Target, an SCP domain-containing protein from Agaricomycotina: MRAYCLFALIAIAGTLARPLVERDGNGSDASDQDVQSYLNGHNSVRAAHGANPLQWNNTLASKAQTWANKCTNHHSGGTLGPFGENLAAQTGGNFTIPAAMDSWVTGPTEEPAYNANAPVASHFTQIVWKASTQLGCAVQICSDIFPGYGSAQYYVCEFFPPGNVEGEFG

Starting design, a 72-residue minibinder: MIRARVFEDRVDIVIEADGMSSEERAELAARLARRAARRFGPRLKRVRLRFDTPDGPINLFFDEEMLARLRQ

Structure prediction before any mutation:
Amino acid sequence: MRAYCLFALIAIAGTLARPLVERDGNGSDASDQDVQSYLNGHNSVRAAHGANPLQWNNTLASKAQTWANKCTNHHSGGTLGPFGENLAAQTGGNFTIPAAMDSWVTGPTEEPAYNANAPVASHFTQIVWKASTQLGCAVQICSDIFPGYGSAQYYVCEFFPPGNVEGEFG
Amino acid sequence: MIRARVFEDRVDIVIEADGMSSEERAELAARLARRAARRFGPRLKRVRLRFDTPDGPINLFFDEEMLARLRQ
């Protein structure tokens, strides 16, 4: 969007070369900064584990937003397409992109639990899945993931090709 | 099956339960988070509940402010 087509009003205090796109949703619709935060979180872990960097895919991000908007704490089950999927939700309003990434990598059932001799699917194994090449993520503020416990931030990331295929770890 | 691991400022709980609805998972998650909040007091900053489901794992978290409300 071109910044000056509306204003005239730059007479306004503050900040008047407002570069900002209007934010109607969360996550993938947001800024290039948010996209980069998702990519940095994934690609730093992938580099440490010998996987090529993921590239952002807006179609995957749109699919992730569709699922996040449902505000359900269960996987899409292939209904969005043949994608891998990581989910996380936390009560309150302080669940940032780096925190969601950390939640998928550092829990005792994530990276610390990975054993190539006896692989078990986790959020971490999807993040480092070598055959996956594309990523799209979204976040939604949901009032009903924890009914009676206020709002939560619900992150959905979609991966293509999908990871965590039984028999294909490693 | 439910397993827990206690850290200085968080509790991680893994639930292996097939056939739970999203509502049932949220209700169980809240019940376990309340128990943890009451047992471990104000030092507890987070409860992580990981559900292993047939479609993949799901992480649900209760943050410090919610744990304070669950404790009383």
């Amino acid at each position: 969007m071109r910044a000056y087509c509306l204003f005239a009003l730059i007479a306004i205090a503050g900040t008047l070369a407002r570069p900002l796109v209007e934010r109607d949703g969360n996550g993938s619709d947001a800024s290039d900064q948010d996209v980069q935060s998702y990519l940095n979180g994934h690609n730093s872990v992938r580099a440490a584990h010998g996987a090529n960097p993921l590239q952002w895919n807006n179609t995957l991000a749109s699919k992730a937003q569709t699922w996040a908007n449902k505000c359900t704490n269960h996987h899409s089950g292939g209904t969005l397409g043949p994608f891998g999927e990581n989910l996380a939700a936390q009560t309150g309003g302080n669940f940032t992109i780096p925190a969601a990434m950390d939640s998928w990598v550092t829990g005792p059932t994530e990276e610390p639990a990975y054993n190539a001799n006896a692989p078990v699917a986790s959020h971490f194994t999807q993040i480092v899945w070598k055959a996956s090449t594309q990523l799209g993520c979204a976040v939604q503020i949901c009032s009903d993931i924890f009914p009676g416990y206020g709002s939560a931030q619900y992150y959905v990331c979609e991966f293509f090709p999908p990871g965590n295929v039984e028999g294909e770890f490693g | 099956m439910i397993r827990a691991r206690v850290f200085e400022d968080r509790v991680d709980i893994v639930i292996e339960a097939d056939g739970m609805s999203s509502e049932e998972r949220a209700e169980l998650a809240a019940r376990l988070a309340r128990r943890a909040a009451r047992r471990f007091g104000p030092r507890l900053k987070r409860v992580r509940l990981r559900f292993d489901t047939p479609d993949g794992p799901i992480n649900l978290f209760f943050d410090e402010e919610m744990l304070a409300r669950l404790r009383q």

The site on the target centres on the strand L87–T91. Around it lie a helix carrying D102 and S103 and loops bearing N73–H75, P108–E110, H123, F146 and Y149. The binder lays its fourth strand alongside the target's strand. All structures and binding outcomes here are computed, not measured.

## Step 1: positions 30, 56 and 60

What happens with A30E+G56D+L60W, where the binder's A30 rests on target Y149, G56 grazes target H75, and L60 lies against target N73 and F146?

Predicted affinity is far lower, and no reliable binding arrangement emerges. All three side chains grow, so crowding is plausible, but none can be singled out.

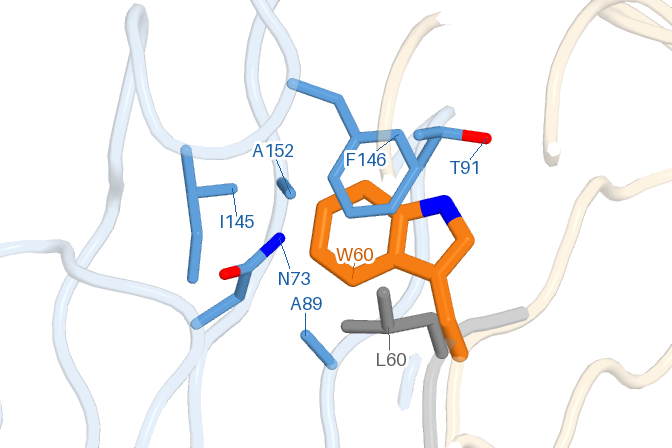
L60W near target N73 and F146, with the old side chain gray, the new one orange and target residues blue. Each close-up shows one of several predicted models, with close polar atoms joined by dashes; the text counts only contacts that most of the models share.

## Step 2: position 59

The binder's N59 pairs its backbone with target A89, touches A88, and hydrogen-bonds to S103 and H123. What does N59D do?

It is expected to help, and becomes the current lead. D59 keeps the bonds to A89 and H123 but brings a negative charge near target E110. The contacts do not explain the gain.

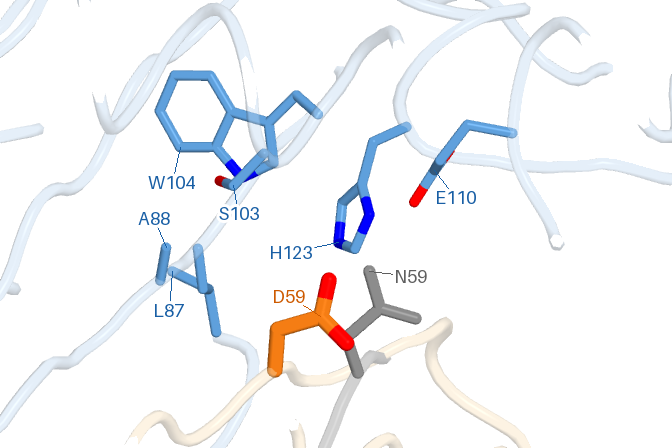
N59D among target A88, S103, E110 and H123.

## Step 3: position 70

How does L70P fare, given that L70 in the binder's second helix leans on target Y149?

It comes out far behind in the prediction, with no dependable pose. Proline probably distorts the helix while removing leucine's hydrophobic contact.

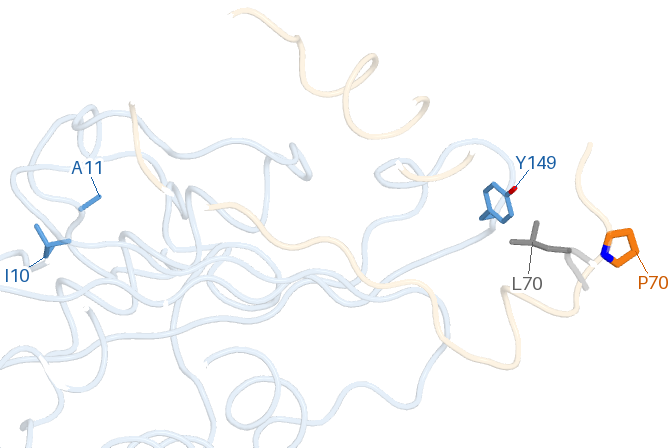
L70P with target Y149.

## Step 4: position 62

F62, on the binder's fourth strand, sits against target T91 and F146. What follows from F62L?

The modelled interaction gets much weaker. L62 touches target Y149 instead, the binder shifts, and its S22 and L60 lose target N73. The larger, flat ring seems to hold the binder in position.

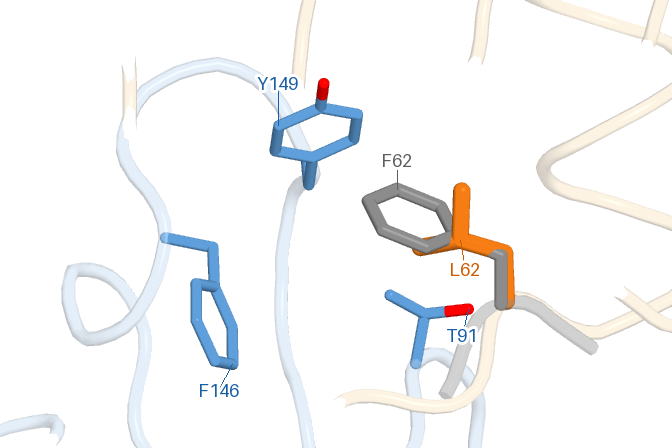
F62L beside target T91, F146 and Y149.

## Step 5: positions 35, 63 and 71

The binder's D63 touches target Q90 and hydrogen-bonds to T91 through both backbone and side chain, while R35 and R71 make no lasting contact. What about R35F+D63Y+R71H?

The combination is expected to hurt greatly. Y63 reaches target G92 and G93 but lacks the side-chain bond to T91, and the pose moves. That lost bond may matter, though the other mutations could contribute.

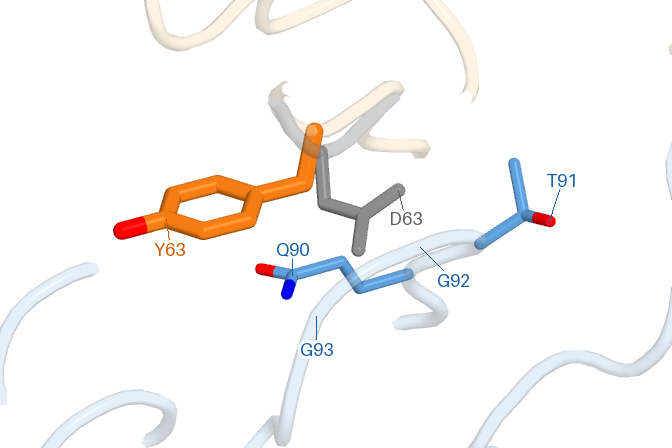
D63Y along target Q90, T91, G92 and G93.

## Step 6: position 48

What is the effect of R48K, which replaces the binder's salt-bridge partner for target E110?

Predicted affinity is about the same, so the current lead stays. K48 only brushes target S103, G107 and E110, suggesting that this salt bridge is dispensable.

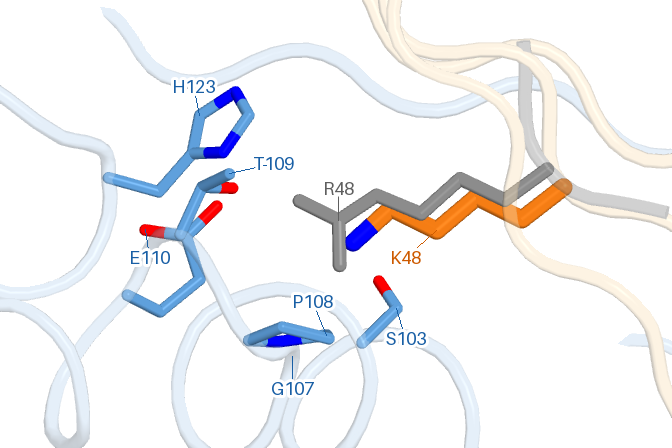
R48K near target S103, G107 and E110.

## Step 7: positions 7, 48 and 71

The binder's F7 skims target P108, R48 pairs with target E110, and R71 has no regular partner. Where does F7T+R48H+R71I land?

It falls far behind in the prediction, and no convincing complex forms. Since step 6 tolerated losing the salt bridge, that loss alone is an unlikely cause. The binder's own fold may suffer.

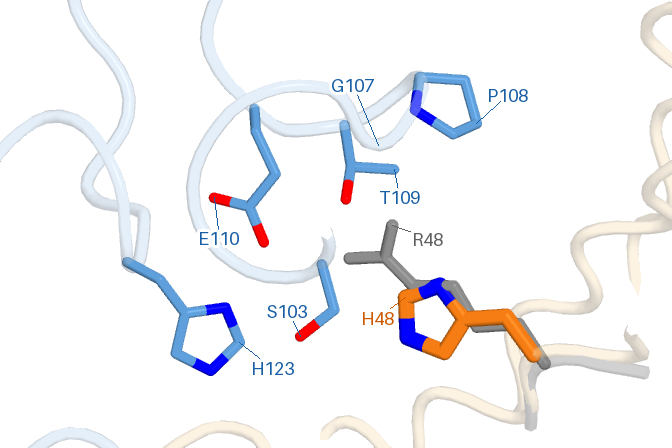
R48H near target S103, P108 and E110.

## Step 8: position 25

From the binder's first helix, R25 hydrogen-bonds to both backbone and side chain of target N73. What does R25Q change?

Predicted affinity is lower. Q25 hardly meets N73, and the binder's S22 loses its bond there too. Glutamine probably lacks the reach to hold this loop.

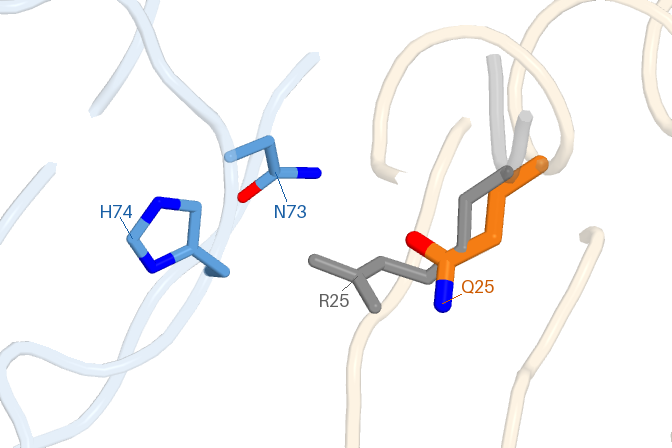
R25Q beside target N73 and H74.

## Step 9: position 30

What does A30F do where the binder's first helix meets target Y149?

The modelled interaction becomes far weaker. F30 touches both F146 and Y149 on the target, but the binder's S22 and R25 each lose a bond to target N73. The bulky ring likely pushes the helix out of place.

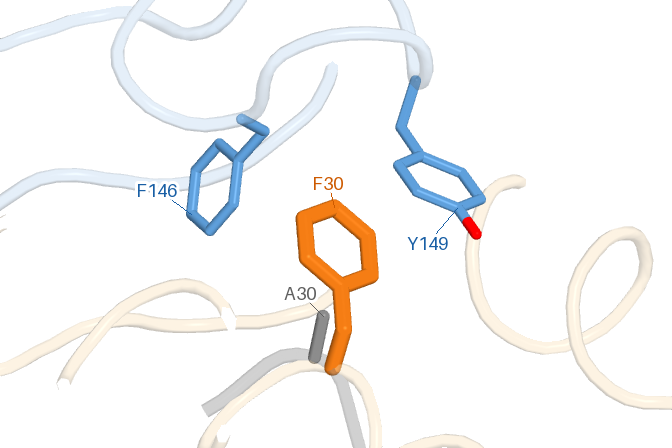
A30F against target F146 and Y149.

## Step 10: position 63

The binder's D63 touches target Q90 and T91 and hydrogen-bonds to the latter. How does D63S compare?

It is expected to hurt badly. S63 still hydrogen-bonds to T91 but no longer nestles against it. Aspartate's shape or charge may matter, though the contacts explain little of so large a drop.

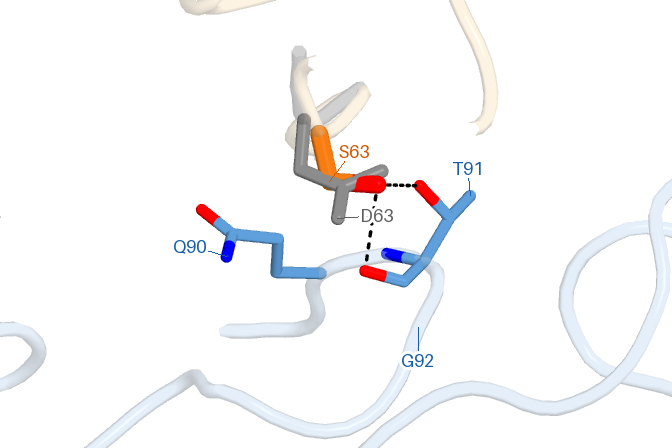
D63S beside target Q90, T91 and G92.

## Step 11: position 22

S22, early in the binder's first helix, bonds through its backbone to target N73. What comes of S22P?

It comes out ahead in the prediction and is now the current lead, together with N59D. P22 retains the bond and adds contact with target H74. Proline often suits the start of a helix and may steady this one.

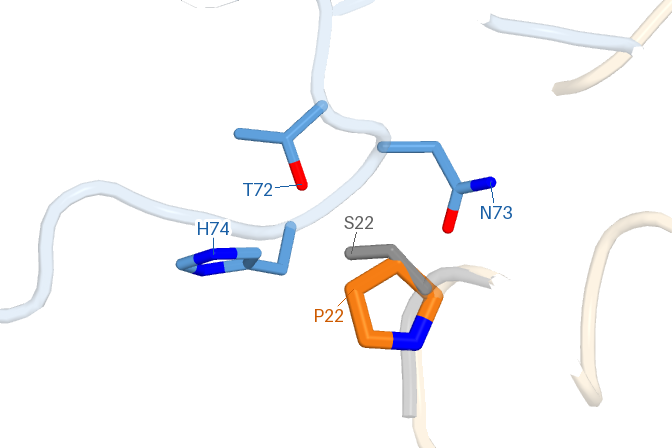
S22P next to target T72, N73 and H74.

## Step 12: position 63 again

With P22 in place and the binder's D63 still on target Q90 and T91, what does D63S do?

Predicted affinity is again far lower. S63 touches Q90 but holds T91 only by a bond to that residue's backbone. The repeat suggests that a small polar group cannot stand in for aspartate.

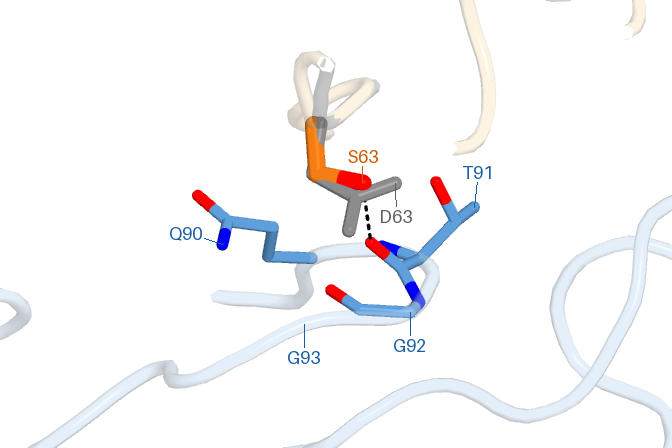
D63S along target Q90 to G93.

## Step 13: position 46

R46, on the binder's third strand, hydrogen-bonds to target Q90. What is the result of R46Y?

The modelled interaction weakens sharply. Y46 finds no stable partner, perhaps because a rigid ring cannot reach Q90 as flexible arginine does.

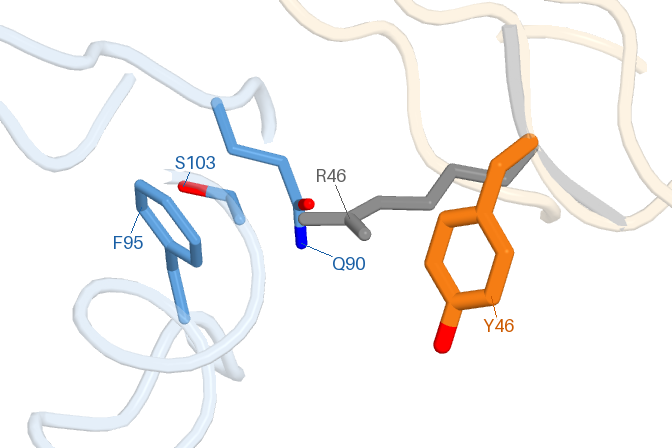
R46Y near target Q90, F95 and S103.

## Step 14: positions 5, 59 and 61

The binder's R5 touches target P108, and D59 pairs with target A89 near E110. Its F61 pairs with target A89 and T91 while touching Q90, F95 and S103. How does R5I+D59N+F61H perform?

The set is expected to help and joins P22 in the current lead, undoing step 2. I5 stays on P108. N59 sheds the charge near E110, adds backbone pairing with target L87 and bonds to S103. H61 keeps its pairing and gains a hydrogen bond to Q90, while the binder's R48 forms a salt bridge with target D102. Better polar matching may be responsible, but no single mutation can take the credit.

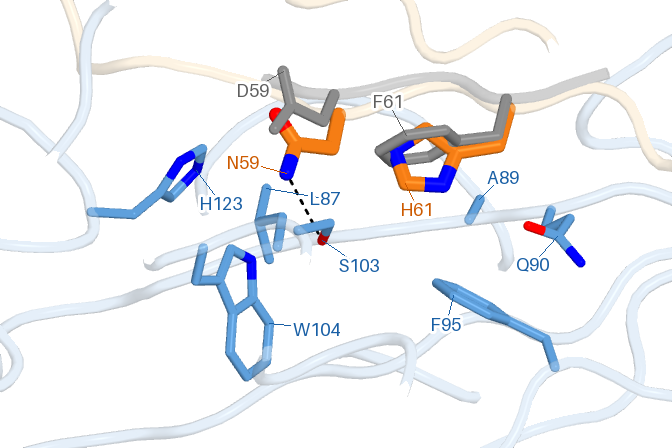
F61H and D59N facing target L87, A89, Q90, F95 and S103.

## Step 15: position 58

What happens with I58N, where the binder's isoleucine lies against target N73 and H75?

Predicted affinity drops steeply. N58 hydrogen-bonds to N73, but the binder's P22 and R25 lose bonds to that same residue. The new amide may compete with them while giving up hydrophobic contact.

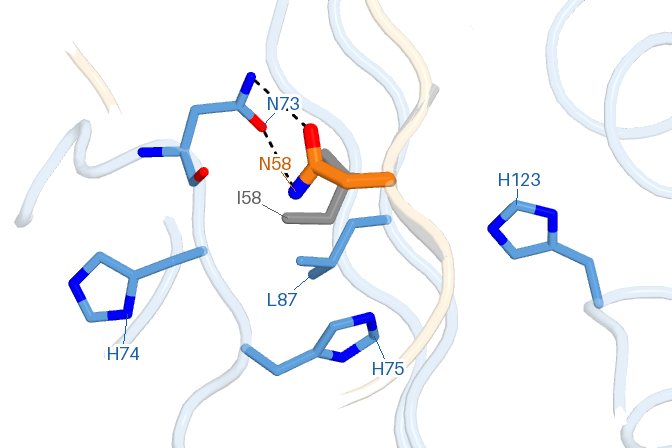
I58N beside target N73, H74 and H75.

## Step 16: position 14

V14, on the binder's second strand, touches target T109. What does V14N bring?

The prediction is essentially unchanged, and V14 stays. N14 adds a hydrogen bond to T109, while the binder's A26 loses target F146 and its R46 loses target Q90. These changes may offset each other.

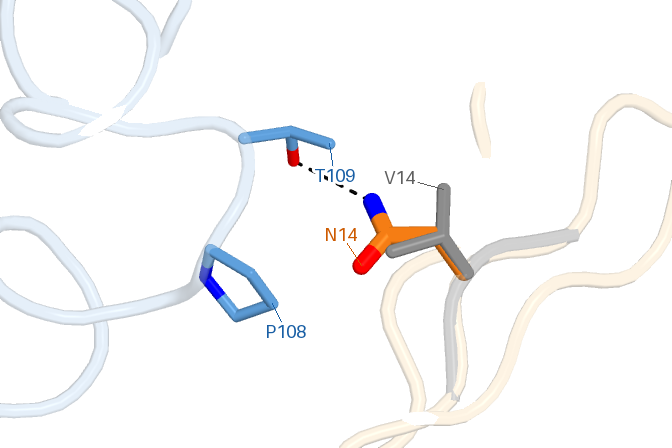
V14N near target P108 and T109.

## Step 17: positions 22, 25 and 58

The binder's P22, R25 and I58 all engage target N73, with P22 also on H74 and I58 on H75. How does P22R+R25L+I58T fare?

It comes out far behind in the prediction. R22 touches target T72 instead, L25 makes no steady contact, and T58 keeps only N73. The hold on this loop appears to unravel, though the blame cannot be divided.

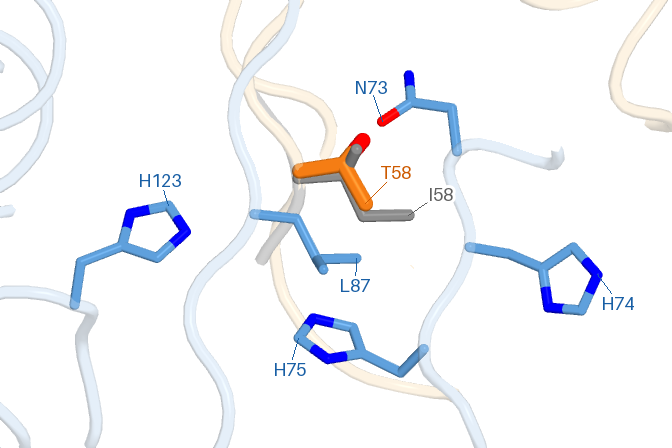
I58T beside target N73, H74 and H75.

## What the target wants

The best design comes from step 14 and carries R5I+S22P+F61H, with predicted affinity far higher than at the start: MIRAIVFEDRVDIVIEADGMSPEERAELAARLARRAARRFGPRLKRVRLRFDTPDGPINLHFDEEMLARLRQ

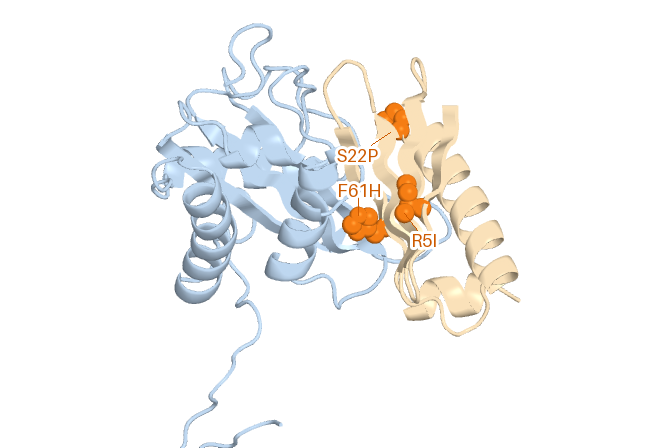
The final complex, with the target pale blue, the binder pale orange and the side chains changed from the start as orange spheres.

The predictions favor a binder strand that pairs through positions 59 and 61 with target L87, A89 and T91. Aspartate at 59 comes out ahead of asparagine as a lone change, yet the best design has N59 alongside I5 and H61. Next to this pairing, the predictions favor aromatic F62 against target T91 and F146, D63 on T91, and long, polar R46 reaching Q90.

At the target's N73–H75 loop, they favor the binder's P22, hydrogen-bonding R25 and hydrophobic I58. Against target Y149, they favor small A30 and helix-friendly L70. There is more freedom near target T109 and E110, where binder position 14 accepts asparagine and 48 accepts lysine.

The changes to avoid, by these predictions, are bulk at 30, proline at 70, tyrosine at 46, an amide at 58, and shorter side chains at 25, 62 or 63. A new contact is not expected to pay when it disrupts the existing bonds to target N73.